# Mutations at a nanobody's interface with 7,8-dihydroneopterin aldolase

The target was 7,8-dihydroneopterin aldolase from an unclassified gammaproteobacterium.

Target sequence: MDKVFIKSLEVETIIGIWESEKKTKQKIILDIEISVDAKSASLKDTIDATINYQKVAERIIDFTSNSSFQLVETLAEAICEIILDEFLSKWVKVTVTKIKAVKDVSFVGVTIERTQEK

Starting nanobody, numbered sequentially along the chain: EVQLVESGGGLVRAGGSLRLSCAASLRIRPGRFYIYGWFRQDPGKEREFVAAIVDRFGSASYPDSVKGRFTISKDNARNAVYLQMNNLKPEDTAVYYCAVKEINLRTGEYDDYWGQGTQVTVSS

The predicted pose of the binder on its target:
């Protein structure tokens, strides 16, 4: 499977809060893998024939920094939906990592893998 | 206007089961991301997360305290959310609230909607 990678994307967001609590933004790390159609991109040899990872990163940074999710799982699910729906991808894998979210653990995170087959 | 109405609460002995229902009067809007959930609360305490299900992918999340005992599900035809609670313990006693988080995927802005709650009491 041909993939594009965005690794170690740092974003500050409100996470772990519902509407009634106020907290400062927390730093999280996003890792994103996106399927590409290498055959179609090879035939045209243009950026328009493949996923522009810079535009993906900009879109996800903007969404995530303005969002407020209670669970890292649901944030990851929302990011998957954005990528599947707005970027021409049939498969996506998103890892969301909170730094020092649990005592005695340097980081805690989730990895979500989703496909367009719906 | 969004309305969430819970039902199915009551008194049950430890080890028993209950099924909570939540009828949602909710218009699904394009470009929105929906998370349906159940929370519970004792008086004077913060609400505790119990279960969530993502509308798009149907995936469910649970804390360790209820994992393996509770199951959230959604019936799209009836626009209803359920919480199946098995092997109930006295510490599960609480008011249970249905909730929906509606998130604008363009902006990240959100709205939270809550039901009025239904009492679950687990006796020893």
């Amino acid at each position: 499977m041909d993939k594009v990678f965005i690794k170690s994307l740092e974003v500050e967001t409100i996470i772990g809060i519902w509407e009634s609590e106020k907290k400062t933004k927390q730093k999280i790390i996003l890792d994103i893998e996106i399927s590409v159609d290498a055959k179609s991109a090879s035939l045209k040899d243009t950026i328009d024939a493949t996923i522009n990872y810079q535009k993906v990163a900009e879109r996800i940074i903007d969404f995530t920094s303005n969002s407020s999710f209670q669970l890292v799982e649901t944030l990851a699910e929302a990011i998957c939906e954005i990528i599947l729906d707005e970027f021409l991808s049939k498969w996506v894998k998103v890892t969301v990592t909170k730094i020092k979210a649990v005592k005695d653990v340097s980081f805690v995170g989730v990895t979500i893998e989703r496909t367009q087959e719906k | 206007e969004v309305q969430l109405v819970e039902s199915g609460g009551g008194l049950v002995r430890a080890g028993g089961s209950l099924r909570l229902s939540c009828a949602a009067s909710l218009r699904i809007r394009p470009g929105r991301f929906y998370i349906y959930g159940w929370f519970r609360q004792d008086p004077g305490k913060e609400r505790e997360f119990v279960a969530a299900i993502v509308d798009r992918f149907g995936s469910a999340s649970y804390p360790d305290s209820v994992k393996g005992r509770f199951t959230i599900s959604k019936d799209n035809a009836r626009n209803a959310v359920y919480l199946q609670m098995n092997n109930l313990k006295p510490e599960d006693t609480a008011v249970y609230y249905c909730a929906v988080k509606e998130i604008n995927l363009r902006t990240g802005e959100y709205d939270d909607y809550w039901g009025q709650g239904t009492q679950v009491t687990v006796s020893s």

All structures and binding effects were computed, and experiments might show otherwise.

## The CDR loops and the target's helices

The first variant changed binder phenylalanine 33 to alanine, arginine 56 to lysine and glycine 108 to glutamine, and was predicted to have lower affinity than its parent, the starting design. No reliable complex was obtained. In the parent, Phe33 of CDR1 lay against target Glu77, Ala78 and Glu81, while Gly108 of CDR3 only grazed the surface. Arg56 of CDR2 formed salt bridges with target Glu81 and Asp85 and a hydrogen bond to Gln116. Losing the ring or the guanidinium group could have been costly, but the effects could not be separated.

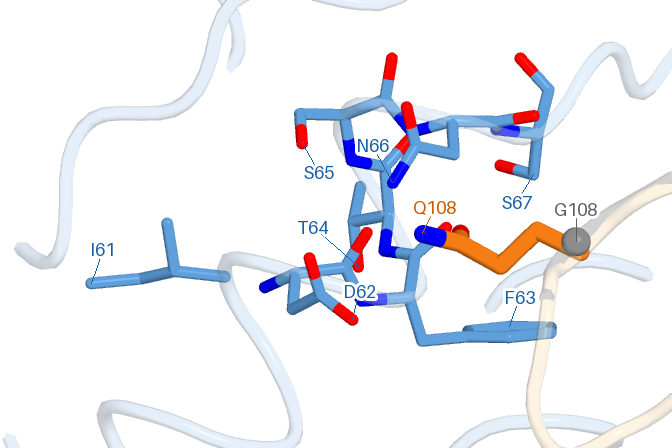
Glycine 108 to glutamine, overlaid on the parent's pose, with the old side chain in gray, the new in orange and target residues, including Phe63, Asn66 and Ser67, in blue. Throughout, dashed lines are the polar contacts of just the one model drawn; the description keeps to bonds found in a majority of the models.

When lysine 101 was changed to histidine, asparagine 104 to glutamine and glycine 108 to asparagine, all in CDR3, the nanobody was expected to bind more strongly. His101 kept the lysine's contact with target Trp18, and Gln104 made no consistent contact. Asn108 settled against target Phe63 and Asn66 and hydrogen-bonded to their backbones, although binder Ile103 lost touch with Phe63. The new contacts offered a plausible explanation, but no mutation was isolated. This variant became the parent.

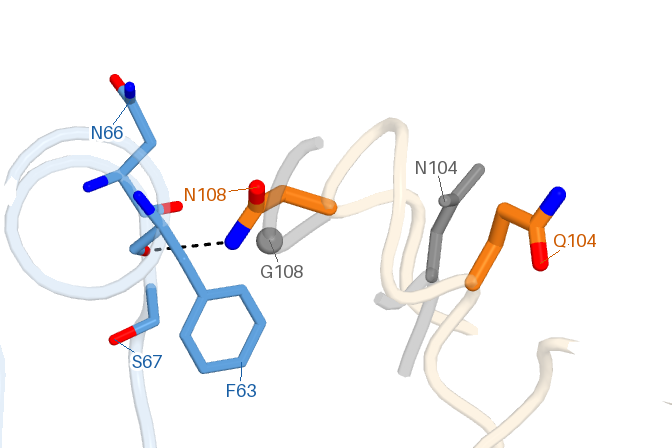
Glycine 108 to asparagine and asparagine 104 to glutamine, with target Phe63, Asn66 and Ser67.

With phenylalanine 33 mutated to leucine, the nanobody was modelled as a far inferior binder. The parent's ring rested on target Phe69, Glu77, Ala78 and Glu81, whereas the variant could not be placed with confidence. Leucine is hydrophobic but lacks a flat face, suggesting that shape mattered here.

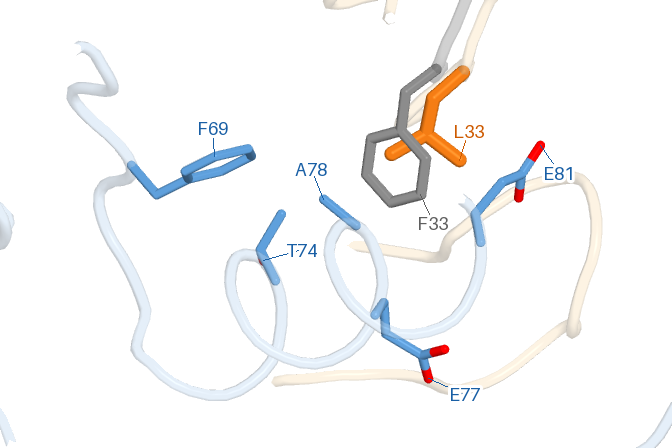
Phenylalanine 33 to leucine, with target Phe69, Glu77, Ala78 and Glu81.

Mutating arginine 106 to proline, asparagine 108 to phenylalanine and tyrosine 110 to phenylalanine was predicted to reduce affinity sharply, and left the binding mode uncertain. Arg106 had formed a salt bridge with target Glu86, despite lying near the target's like-charged Arg59. The side chains of Asn108 and Tyr110 had offered hydrogen bonds to the target backbone, the latter at Ser68. The substitutions removed all these polar groups, and proline may also have distorted CDR3, so no single cause could be assigned.

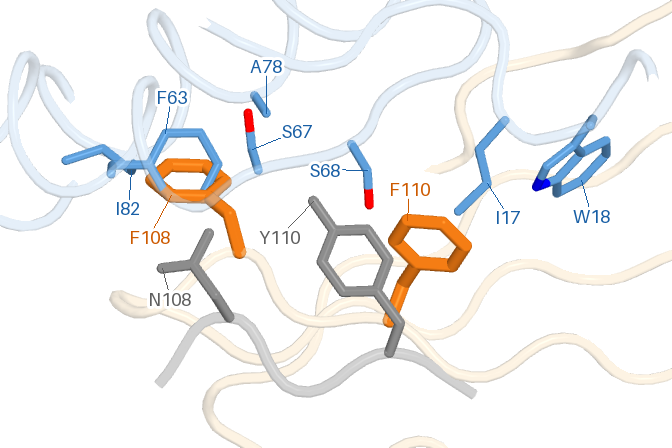
Asparagine 108 to phenylalanine and tyrosine 110 to phenylalanine, overlaid on the parent's pose, with target Phe63, Ser67 and Ser68.

## The acidic helix and the Ser68 loop

After mutation of serine 59 to arginine in CDR2, the nanobody was expected to bind about as strongly as before. The serine's hydrogen bond to target Glu77 gave way to a salt bridge, and the longer chain also reached Glu73 and Ile112. However, it approached target Arg114, whose repulsion may have offset these additions. The parent was retained.

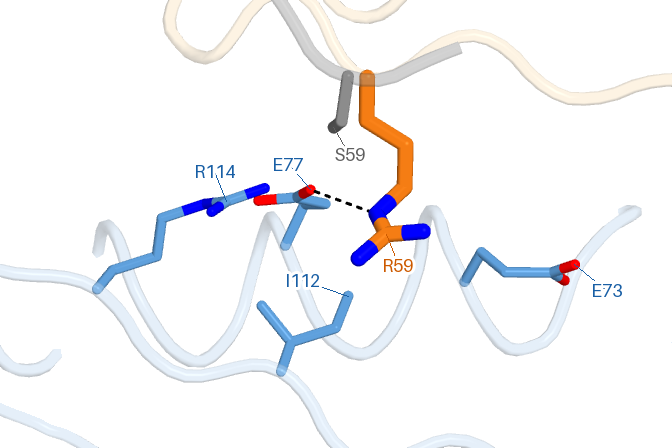
Serine 59 to arginine, with target Glu73, Glu77, Ile112 and Arg114.

Changing tyrosine 110 to glutamine in CDR3 gave a superior binder in the predictions. The tyrosine had hydrogen-bonded to the backbone of target Ser68, and the glutamine bonded to the same residue. A flexible amide may have suited this polar loop better than a bulky ring, although such similar contacts explained little. Gln110 was carried forward.

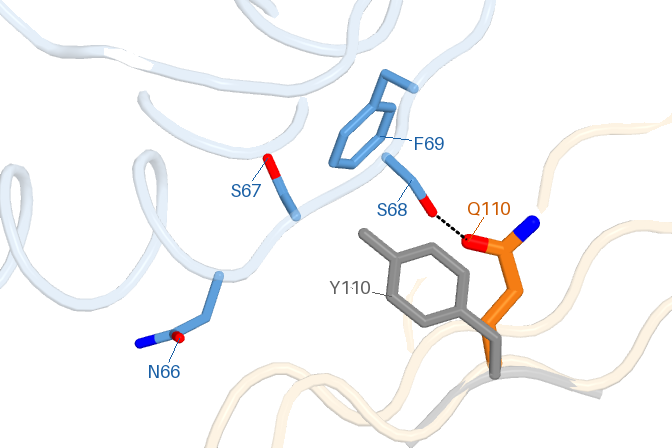
Tyrosine 110 to glutamine, with target Asn66, Ser67, Ser68 and Phe69.

Phenylalanine 33 to tryptophan, compared with the new parent, was predicted to lower affinity greatly. No dependable structure emerged to replace the phenylalanine's fit against target Phe69 and the Glu77 to Glu81 stretch of helix. Aromatic character was apparently insufficient, and the indole may have been too large.

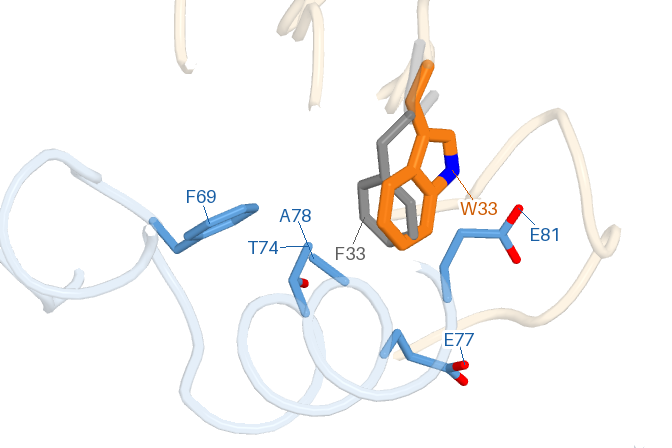
Phenylalanine 33 to tryptophan, with target Phe69, Glu77, Ala78 and Glu81.

When serine 59 to arginine was repeated, now alongside Gln110, the nanobody was computed to bind much less strongly. The arginine again touched target Glu73, Glu77 and Ile112 and lay near Arg114, but replaced the serine's hydrogen bond without forming a salt bridge. Elsewhere, binder Asn108 lost its bond to the Asn66 backbone, while binder Arg106 and Trp114 gained contacts with target Glu86 and Glu19, respectively. Arginine thus seemed tolerable only when an ion pair compensated for the repulsion, though why the two backgrounds differed was unclear.

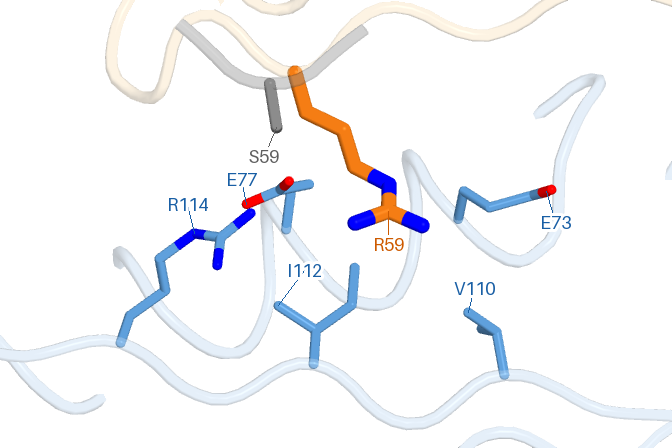
Serine 59 to arginine in the Gln110 background, with target Glu73, Glu77, Ile112 and Arg114.

With arginine 56 replaced by tyrosine, the nanobody was predicted to be a much poorer binder, and its position on the target was unresolved. A neutral ring could not reproduce the arginine's salt bridges with target Glu81 and Asp85, which probably helped anchor CDR2.

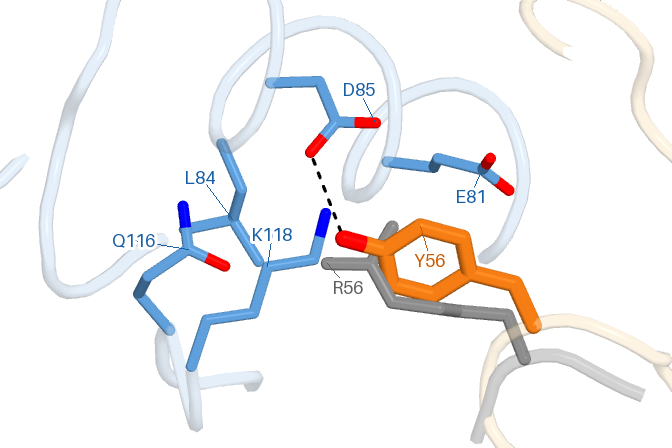
Arginine 56 to tyrosine, with target Glu81, Leu84, Asp85 and Gln116.

Phenylalanine 33 to lysine caused a large fall in predicted affinity and yielded no credible complex. Although target Glu77 and Glu81 might have attracted a positive charge, the ring had also covered nonpolar Phe69 and Ala78. Together with the leucine and tryptophan variants, this suggested a site closely matched to phenylalanine.

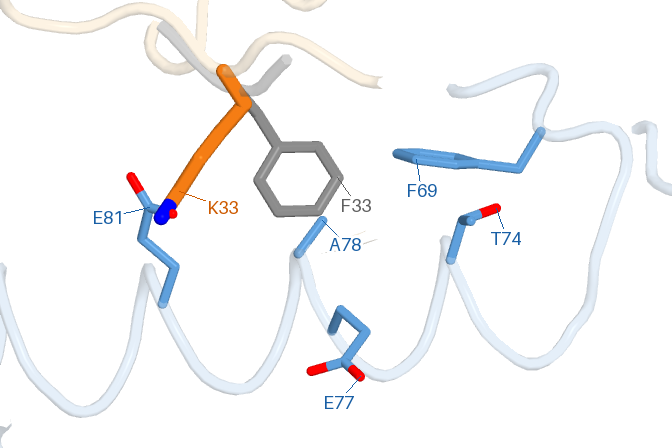
Phenylalanine 33 to lysine, overlaid on the parent's pose, with target Phe69, Glu77, Ala78 and Glu81.

## CDR2 and the surface near Arg114

Once phenylalanine 57 was changed to leucine, serine 59 to glycine and isoleucine 103 to valine, the nanobody was expected to bind far more weakly. Its placement became unreliable. In the parent, Phe57 of CDR2 lay against target Glu77, Glu81, Leu84 and Arg114, Ser59 bonded to Glu77, and Ile103 of CDR3 touched Phe69. Each mutation shrank a contacting side chain, and their shares of the effect remained unknown.

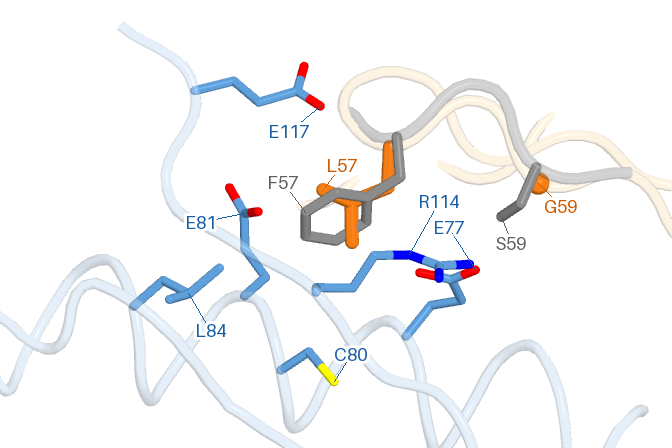
Phenylalanine 57 to leucine and serine 59 to glycine, with target Glu77, Glu81, Leu84 and Arg114.

With phenylalanine 57 to asparagine as the only mutation, the model indicated a far inferior binder with no well-defined orientation. A short polar amide was presumably unable to cover target Leu84 and the aliphatic portions of the neighbouring charged side chains as the ring had.

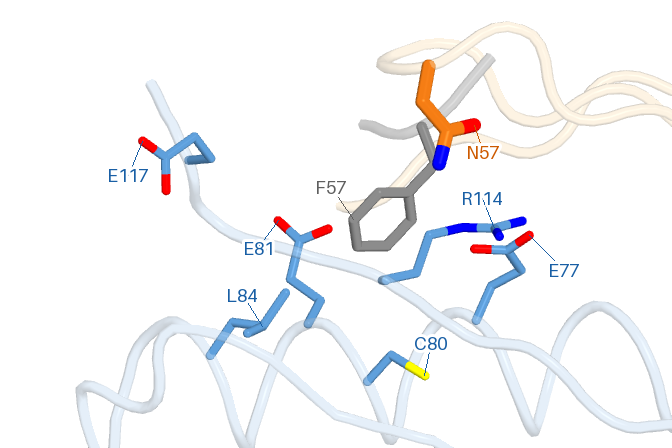
Phenylalanine 57 to asparagine, with target Glu77, Cys80, Glu81, Leu84 and Arg114.

Phenylalanine 57 to valine was predicted to reduce affinity markedly, again without a trustworthy structure. Valine kept the position nonpolar but was probably too short to span the surface between target Glu77, Leu84 and Arg114. All the substitutions at this position were consistent with a need for a broad ring.

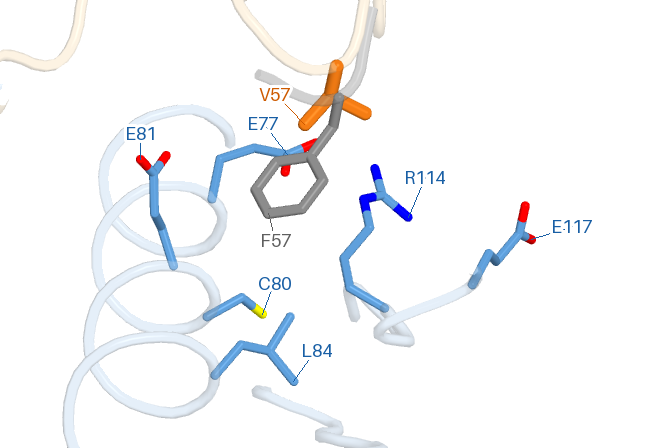
Phenylalanine 57 to valine, with target Glu77, Cys80, Glu81, Leu84 and Arg114.

When serine 59 was mutated to threonine, the nanobody was expected to bind less strongly. Threonine kept the hydrogen bond to target Glu77 and added another to Arg114, so the contacts did not explain the decline. Its branched side chain may have fitted less comfortably.

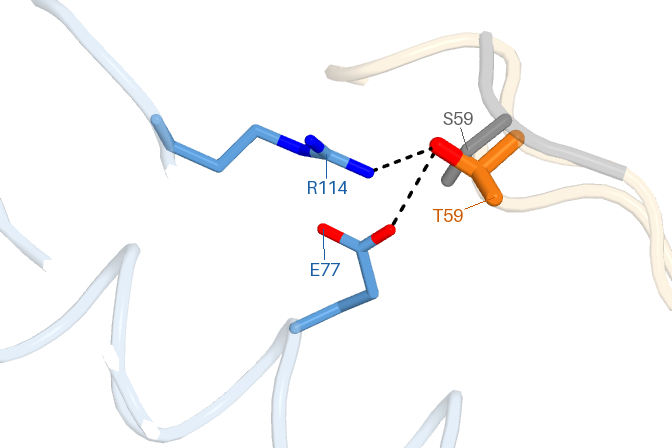
Serine 59 to threonine, with target Glu77 and Arg114.

## The surfaces around Phe63 and Glu77

With asparagine 108 changed to alanine, the nanobody was predicted to be a better binder. Alanine gave up the hydrogen bonds to the backbones of target Phe63 and Asn66, but stayed against both residues and also touched Ser67. Binder Gln110 meanwhile lost its bond to target Ser68. These bonds were apparently dispensable, and a methyl group may have filled the space without the cost of stripping water from an amide. This variant became the parent.

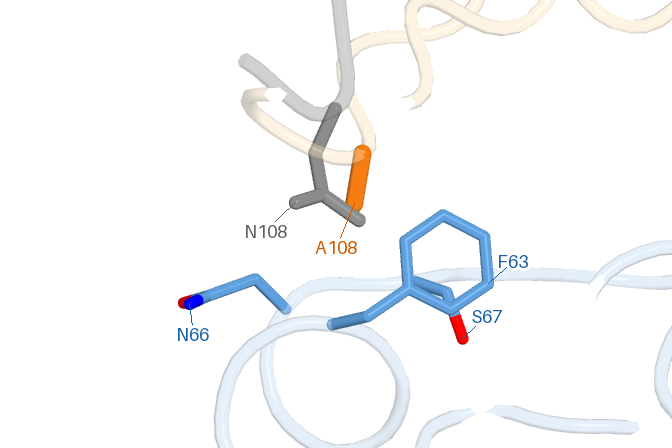
Asparagine 108 to alanine, with target Phe63, Asn66 and Ser67.

Valine 54 to tyrosine in CDR2 was predicted to lower affinity steeply, and no convincing complex was found. The compact valine had sat against target Glu77, which binder Phe33, Phe57 and Ser59 also contacted. A large ring probably overcrowded this region.

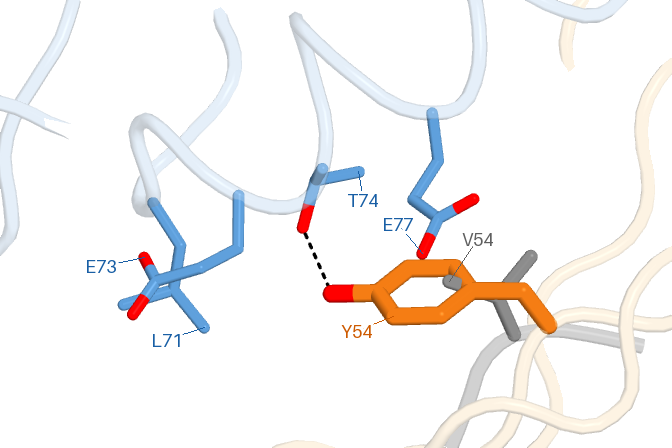
Valine 54 to tyrosine, with target Leu71, Glu73, Thr74 and Glu77.

## The interface as a whole

The best design carried His101, Gln104, Ala108 and Gln110, all in CDR3. Its complex was modelled with confidence, and it was predicted to bind far better than the starting nanobody.

Final sequence: EVQLVESGGGLVRAGGSLRLSCAASLRIRPGRFYIYGWFRQDPGKEREFVAAIVDRFGSASYPDSVKGRFTISKDNARNAVYLQMNNLKPEDTAVYYCAVHEIQLRTAEQDDYWGQGTQVTVSS

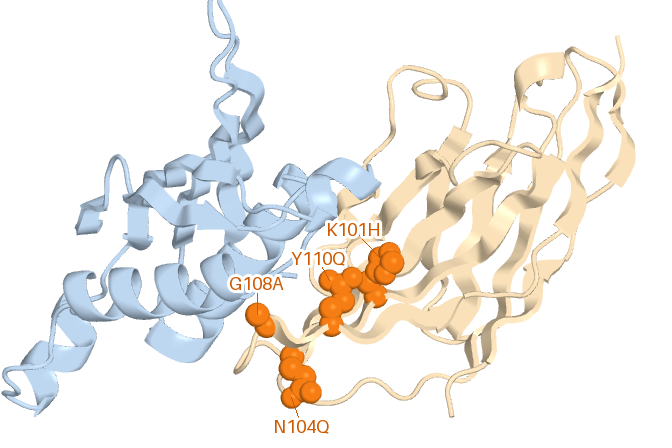
The final complex, with the target in pale blue, the binder in pale orange and side chains that differ from the start as orange spheres.

The predictions favored a binder that gripped the target helix from Glu77 to Asp85. This called for phenylalanine at binder positions 33 and 57, arginine at 56 to pair with the acids, a compact valine at 54 and serine at 59 to bond with Glu77. Binder Ile35, Phe39, Phe49, Ile103 and Leu105 supplied further nonpolar contacts around target Phe63, Phe69, Gln70 and Leu71, although none was varied alone. In CDR3, the predictions preferred a small nonpolar residue at 108 and glutamine over tyrosine at 110, while the contributions of His101 and Gln104 remained unresolved. They argued against replacing either CDR phenylalanine at 33 or 57, neutralizing position 56, enlarging position 54 or placing an uncompensated positive charge beside target Arg114.